The target is a hemerythrin domain-containing protein from Phytoactinopolyspora.

Target sequence: MSESYAQRPDADVERAQAFGEQLVEVHGWLRAELSSIRREVDEFVAGRADAPAATRTPPSLTVQLRTRCLEFCADLHHHHTGEDGILFPALAEDVPELVPVLPKLQQQHMAVGRILDALQATLQDAADTDPAWVRAELARLSAELEAHLSDEEAQIVDAMNAMRQERVDALTAAAEAQAAQE

Starting minibinder sequence: MKSIEERLREIFEYLKHHGNSSFAKFLIRRVIDYSDDGDDDDSYDSVRYFLFWLLLFLVSSDSQ

Predicted structure:
């Protein structure tokens, strides 16, 4: 009958592509991107350890890797800003049980944000930033972000999955209206 | 009022001027992938959810 439940949309369709499942997918991208950046930085630092002694000035991260780090920091800031500004207020309105939880999640956004700010300021201001320092900060970011994403998913995914399509459409319209404000 | 295609075209024009957000590209690809799954209501709901995430990202990036 159904080889894949997802290929046969029937009476459960609105619930099958529920809003909270897409949060997890979006978070999956963020996790994978940070892991990939960390792998490249780790490999860069390991390659320095094998360099001949004649290369006394340690090379900075490549332009591409530095740019990738800066873009990730900006993307993650924007993701959290959108959650704080639109998603979380809607959840507080629809699910009063979440009201005491949302400030804790916002504090986690701020804690992650402080690490992002340090990375951005350092990578923008110092072309010769020590790659070992960047590796250590990315490890700190990874630990803080994973703890945050796991907590956020545990707290809000079920509530987001319960949102009706009409409510999500209204949030989309609110985002469009806010973009038009200038 | 605007179709999904019109909204995506506007977003592509915006992104040409705002550089290389890999996150935005990921979201756009999801909208395209779900749009290509056919014209049933289930694919349309998934497209609308990823469109929300994309719009949310764009609003947040404009607020600096």
């Amino acid at each position: 009958m159904s080889e894949s439940y997802a290929q046969r949309p029937d009476a459960d369709v609105e619930r099958a592509q529920a809003f909270g499942e897409q949060l997890v997918e979006v978070h999956g991208w963020l996790r994978a991107e940070l892991s990939s950046i960390r792998r490249e930085v780790d490999e860069f630092v390991a390659g320095r350890a094998d360099a001949p002694a004649a290369t006394r000035t340690p090379p900075s991260l490549t332009v591409q890797l530095r740019t990738r780090c800066l873009e990730f920091c900006a993307d993650l800031h924007h993701h959290h800003t959108g959650e704080d500004g639109i998603l979380f207020p809607a959840l507080a309105e629809d699910v009063p049980e979440l009201v005491p939880v949302l400030p804790k999640l916002q504090q986690q956004h701020m804690a992650v944000g402080r690490i992002l700010d340090a990375l951005q300021a350092t990578l923008q201001d110092a072309a010769d930033t020590d790659p070992a320092w960047v590796r250590a900060e990315l490890a700190r970011l990874s630990a803080e972000l994973e703890a945050h994403l796991s907590d956020e998913e545990a707290q809000i995914v079920d509530a987001m999955n319960a949102m009706r399509q009409e409510r999500v459409d209204a949030l989309t319209a609110a985002a469009e209206a806010q973009a038009a404000q200038e | 009022m605007k179709s999904i295609e019109e909204r995506l075209r506007e977003i592509f024009e915006y992104l040409k001027h705002h550089g290389n957000s890999s996150f935005a590209k990921f979201l756009i690809r999801r909208v395209i992938d779900y749009s290509d799954d056919g014209d049933d209501d289930d694919s349309y709901d998934s497209v609308r959810y990823f469109l929300f995430w994309l719009l949310l990202f764009l609003v947040s990036s404009d607020s600096q």

All structures and changes in binding described here were computed, and none was measured.

## Round 1: positions 27 and 56

The binder received two replacements, L to F at position 27 and L to Q at position 56. L27, in its second helix, had only grazed target V26, while L56, in its third, rested against target G82 and I86.

The variant was predicted to engage the target far less strongly than its parent, the starting design, and was dropped. No reliable bound arrangement emerged, so its contacts could not be read. A polar glutamine may have suited the nonpolar patch poorly, or the phenylalanine may have crowded the binder's fold, but the two effects were not separated.

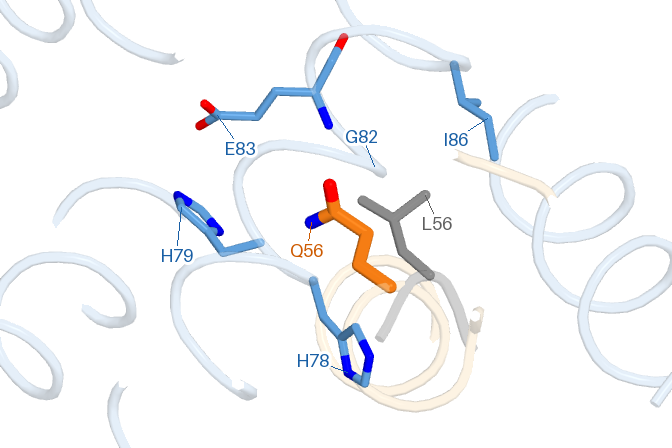
L to Q at binder position 56 near target H78, H79, G82, E83 and I86, with the old side chain gray, the new one orange and target residues blue. Dashes in these pictures mark polar contacts in a single prediction; the text counts only contacts that most of the models share.

## Round 2: position 26

The replacement was F to G at position 26, in the binder's second helix. The phenylalanine had lain across target E25, V26 and W29.

For predicted binding, the replacement was harmful, and the parent stayed. Glycine made only a glancing contact with W29. Binder S22 and F23 also lost touch with that tryptophan, although L27 and R30 moved against it. Removing the ring probably left a nonpolar surface poorly covered, and glycine may also have loosened the helix.

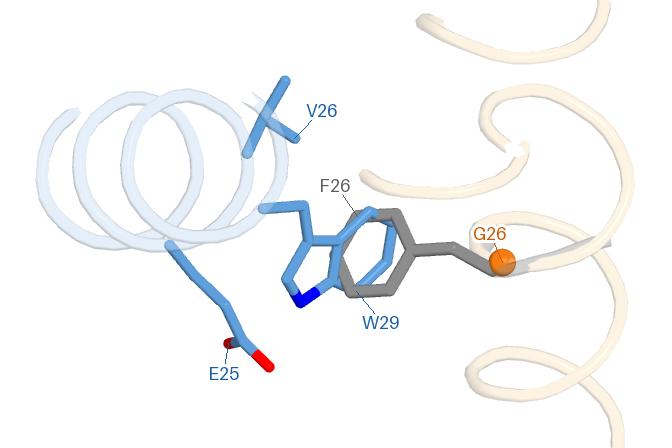
F to G at binder position 26, with target E25, V26 and W29.

## Round 3: position 22

This round tried S to W at position 22, early in the second helix, where the serine sat against target W29.

The model suggested that the replacement hindered recognition of the target, and it was discarded. The tryptophan reached target W29, L30, E33 and F72, while binder R30 lost its close fit against E25. The bulky ring may have shifted the helix, though the contacts gave no clear explanation. Touching more of the target was not enough.

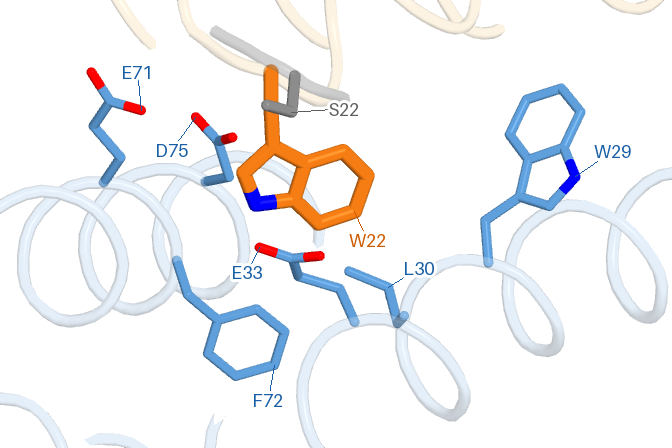
S to W at binder position 22, with target W29, L30, E33, E71, F72 and D75.

## Round 4: position 49

In the third helix, the replacement was Y to F at position 49. The tyrosine had nestled among target Q17, A18, F19, Q22, Q165 and V168, with a hydrogen bond to Q165.

The computed effect on binding was neutral, so the parent was retained. Phenylalanine occupied nearly the same site, touching A16 in place of Q17. The bond to Q165 disappeared, as did backbone hydrogen bonds linking binder S46 and F50 with target Q22. The ring therefore seemed to matter more than its hydroxyl.

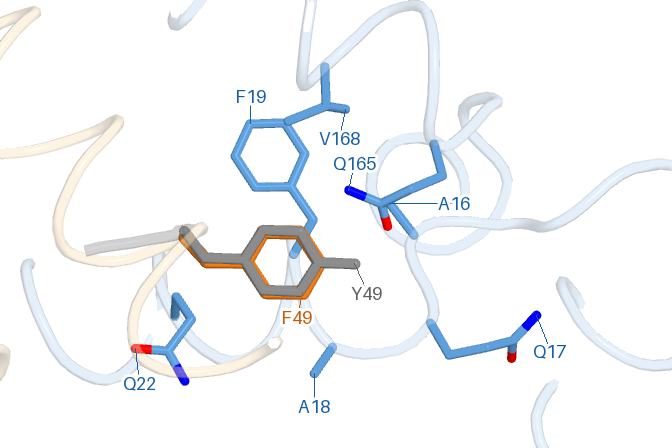
Y to F at binder position 49, with target A16, Q17, A18, F19, Q22, Q165 and V168.

## Round 5: position 53

One helical turn further along came W to Y at position 53. The tryptophan had filled a largely hydrophobic pocket formed by target F19, L23, V26, H79 and M160.

The tyrosine variant was expected to bind less strongly than the parent and was set aside. It touched F19, Q22, L23 and V26 and hydrogen-bonded to the backbone of F19, but no longer reached H79 or M160. The smaller ring probably filled the pocket less completely, a loss the new bond did not repay.

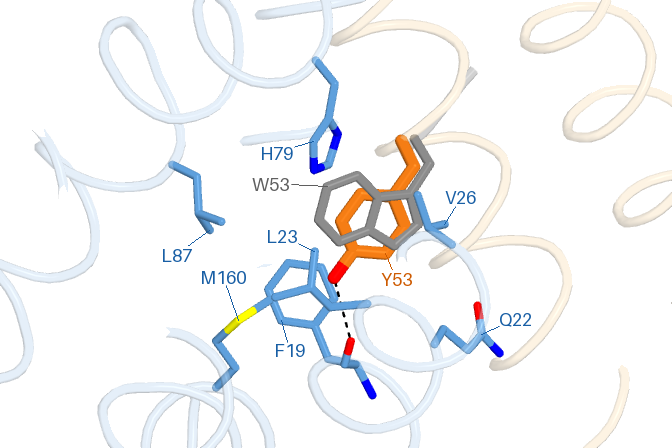
W to Y at binder position 53, with target F19, Q22, L23, V26, H79, L87 and M160.

## Round 6: position 62

The replacement was D to R at position 62, at the end of the third helix. The aspartate had made no lasting contact with the target.

In the prediction, this was highly beneficial for binding, and the variant became the parent. Arginine hydrogen-bonded to the backbone of target A179 and Q181 and lay against E182, while binder L58 gained contact with A179. Backbone carbonyls at the end of a helix readily accept hydrogen bonds, and the long arginine could plausibly supply them. Exchanging a negative charge for a positive one probably also suited this acidic end of the target.

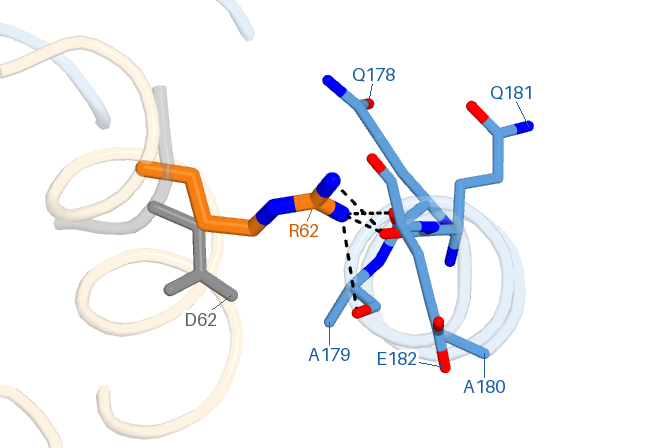
D to R at binder position 62, with target Q178, A179, A180, Q181 and E182.

## Round 7: position 55

Next came L to Y at position 55, in the third helix, where leucine had leaned on target E176.

The model indicated enhanced recognition, and the replacement was carried forward alongside R62. Tyrosine covered both A175 and E176 and formed a hydrogen bond to the glutamate, although binder L58 lost its contact with A179. A ring with a polar tip likely matched this partly nonpolar, partly charged surface better than leucine did.

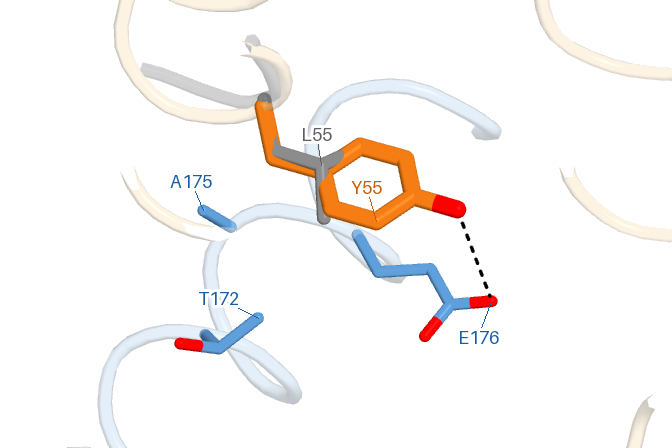
L to Y at binder position 55, with target T172, A175 and E176.

## Round 8: positions 26 and 61

Two replacements were combined, F to Y at position 26 and S to K at position 61. In the parent, binder F26 touched target V26 and W29, and S61, late in the third helix, touched H78.

The double variant was predicted to engage the target more strongly and became the new parent. Both new residues kept their predecessors' partners. Nearby, binder S60 exchanged a hydrogen bond to the G82 backbone for one to H78, and W53 touched E83 instead of M160. Added positive charge may have suited the acidic target, but the contacts did not explain the gain, and neither replacement could be credited alone.

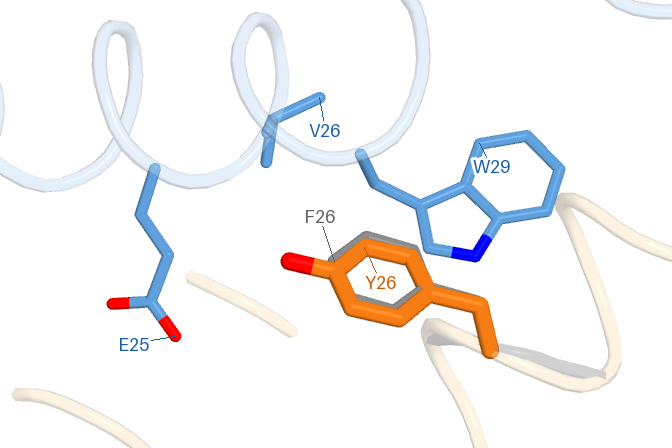
F to Y at binder position 26, with target E25, V26 and W29.

## Round 9: position 2

The replacement was K to R at position 2, in the loop before the first helix. The lysine had no persistent partner on the target.

For modelled binding, the change was inconsequential, and it was not kept. Arginine formed a salt bridge with target E176. That glutamate was already engaged by binder R7 and Y55, so another partner on a probably mobile terminus may have added little.

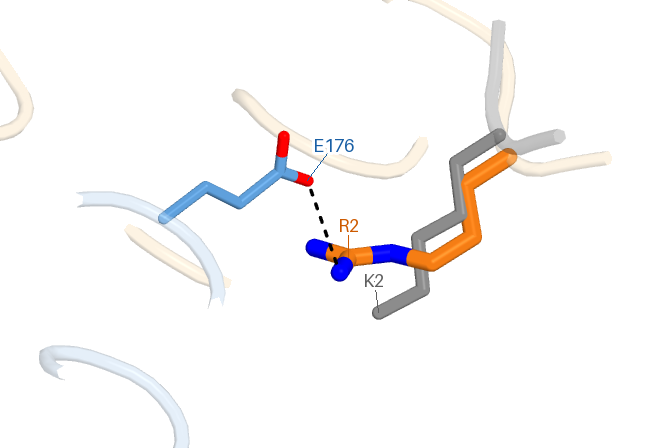
K to R at binder position 2, with target E176.

## Round 10: positions 1 and 56

This round paired M to L at position 1 with L to M at position 56. The terminal methionine had no stable contact with the target, while L56 still lay against G82 and I86.

The model suggested that the pair hindered recognition, so the parent stood. L1 remained unengaged, and M56 added target E83 to the leucine's contacts. Binder W53 traded E83 for F19, and Y49 lost A16. These rearrangements did not account for the decline or show which replacement was responsible.

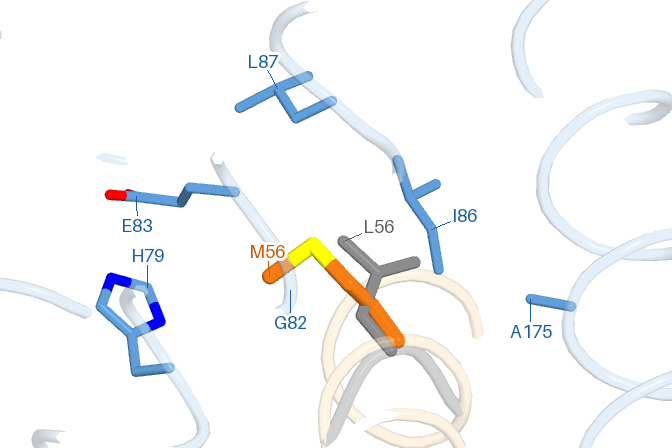
L to M at binder position 56, with target H79, G82, E83, I86, L87 and A175.

## Round 11: position 56

Here L to M at position 56 was tried alone, again exchanging the leucine that touched target G82 and I86.

The computed effect on binding was neutral, and leucine stayed. Methionine again reached G82, E83 and I86, so the patch apparently tolerated another nonpolar side chain of similar size. This pointed to the position 1 replacement, or the combination, as the cause of the previous decline, for reasons the contacts did not reveal.

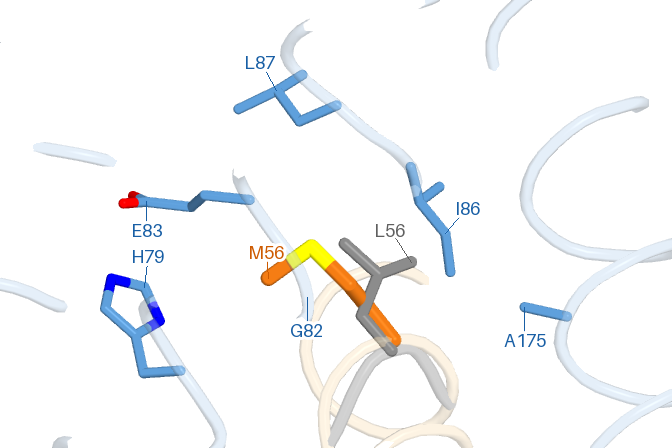
L to M at binder position 56 on its own, with target H79, G82, E83, I86, L87 and A175.

## Round 12: positions 22 and 26

The replacements were S to K at position 22 and Y to W at position 26. In the parent, S22 touched target W29, hydrogen-bonded to E71 and made backbone hydrogen bonds with E71 and D75. Y26 touched V26 and W29.

The variant was expected to bind about as strongly as the parent and was not adopted. Lysine formed a salt bridge with target E33 but approached the like-charged R68, and of serine's hydrogen bonds it kept only the backbone one with E71. Tryptophan extended the contacts of position 26 to E25. Gains and losses may have cancelled, though neither replacement was isolated.

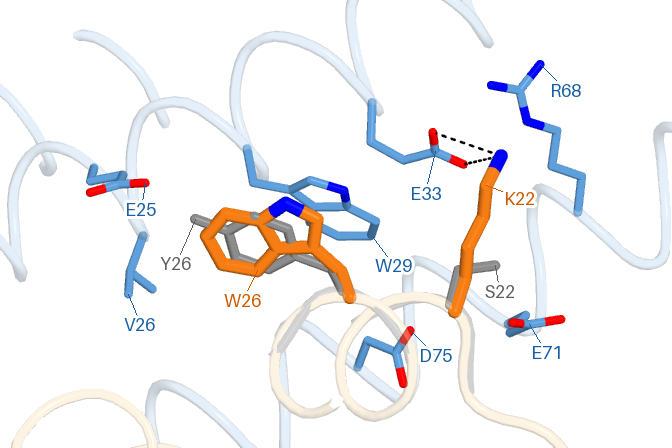
S to K at binder position 22 and Y to W at position 26, with target E25, V26, W29, E33, R68, E71 and D75.

## Round 13: position 46

Early in the third helix, the replacement was S to E at position 46. The serine had shared a backbone hydrogen bond with target Q22.

For predicted binding, this made little difference, and the parent was unchanged. Glutamate preserved that bond and added another to Q22, but brought its negative charge close to target E25. The two effects may have offset each other, or the side chain may simply have mattered little.

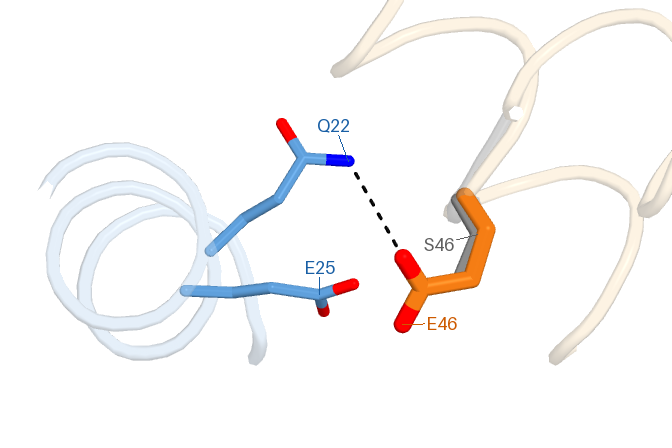
S to E at binder position 46, with target Q22 and E25.

## Round 14: position 60

The replacement was S to N at position 60, late in the third helix. Serine had fitted against target H78 and T81 and hydrogen-bonded to H78.

The model indicated poorer recognition, and the variant was dropped. Asparagine touched the same residues without the hydrogen bond, while binder W53 shifted from E83 to M160. Either the missing bond or the extra bulk could have been responsible.

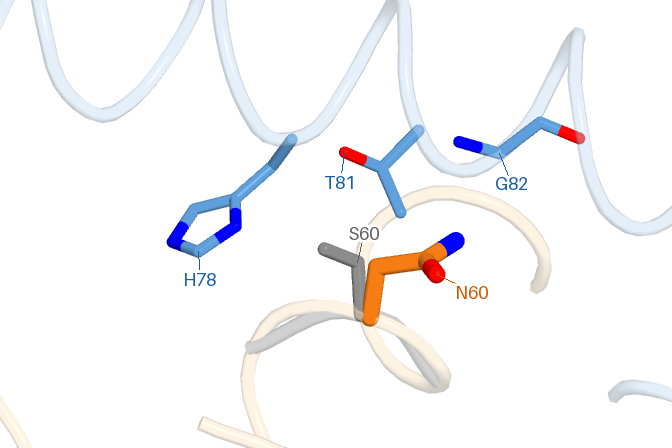
S to N at binder position 60, with target H78, T81 and G82.

## Round 15: position 60

The same serine, with its contacts to target H78 and T81, was exchanged again, this time S to A at position 60.

The predicted effect on binding was neutral, and serine was retained. Alanine also touched H78 and T81 without a hydrogen bond. Since that loss was tolerated here, asparagine's penalty more likely came from its size or from placing its amide in a tight space.

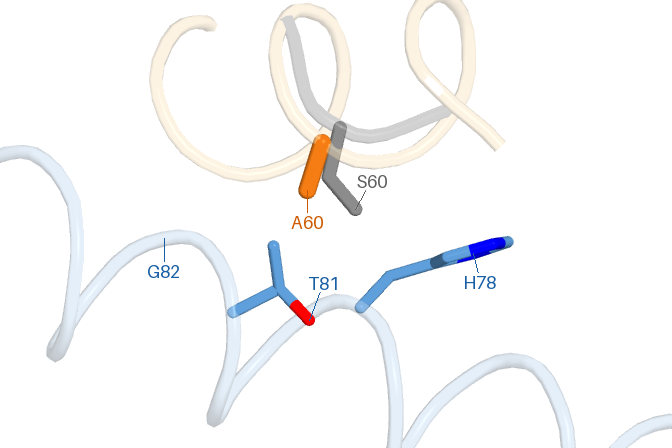
S to A at binder position 60, with target H78, T81 and G82.

## Round 16: position 46

This round tried S to K at position 46, where the parent's serine had its backbone hydrogen bond with target Q22.

The variant was computed to engage the target about as strongly as the parent, which stayed. Lysine kept the bond and formed a salt bridge with E25, while binder F50 lost its backbone bond with Q22 and R7 fitted less closely against E176. With both charges tolerated and neither helpful, this side chain appeared to contribute little.

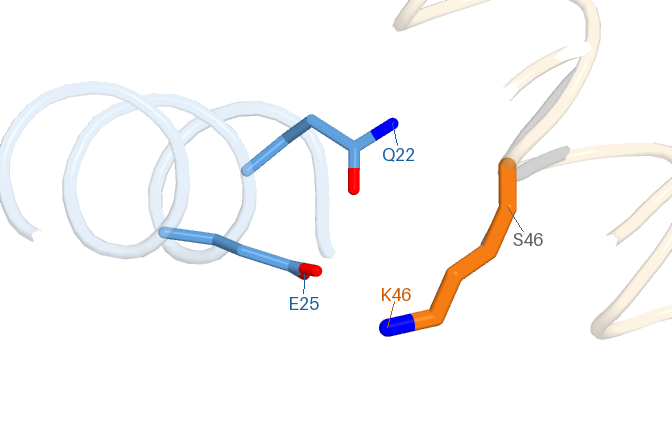
S to K at binder position 46, with target Q22 and E25.

## The final design

The best design was the parent established in round 8. It carried F to Y at position 26, L to Y at position 55, S to K at position 61 and D to R at position 62. Its interface was modelled with confidence, and it was predicted to bind far better than the starting design.

Final sequence: MKSIEERLREIFEYLKHHGNSSFAKYLIRRVIDYSDDGDDDDSYDSVRYFLFWLYLFLVSKRSQ

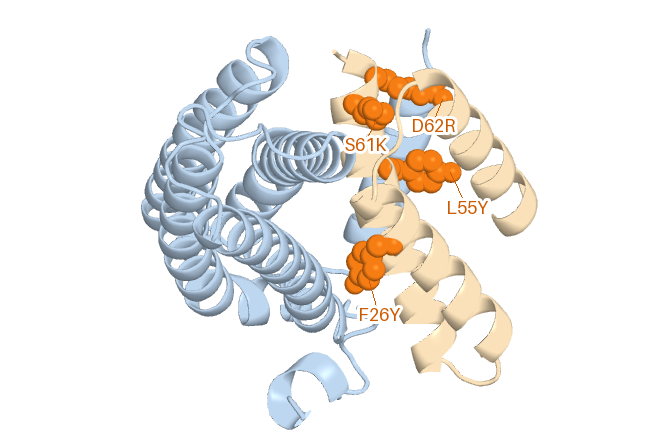
The final complex, with the target pale blue, the binder pale orange and the side chains that differ from the start as orange spheres.

## What the predictions favored

The predictions favored an aromatic core on the binder's second and third helices. Position 53 preferred tryptophan to tyrosine in the pocket by target L23, V26 and H79. Position 26 favored a ring over V26 and W29, position 49 accepted tyrosine or phenylalanine, and position 56 accepted leucine or methionine against G82 and I86. Binder F23, F50, F52 and F57 also lined the interface, but were never varied.

The clearest predicted gains lay along the target's last helix, where arginine at binder position 62 reached the backbone around A179 and tyrosine at position 55 met A175 and E176. Lysine at position 61 helped only as far as could be judged from its pairing with tyrosine at position 26. Position 60 favored a small residue, serine or alanine, while position 46 tolerated either charge.

The predictions argued against glycine at position 26, tryptophan at position 22, asparagine at position 60, and the combination of phenylalanine at position 27 with glutamine at position 56. Leucine at position 1 remained suspect. Variants that added a salt bridge at position 2, 22 or 46 brought no predicted gain, so a new charge pair alone was a poor guide to a better design.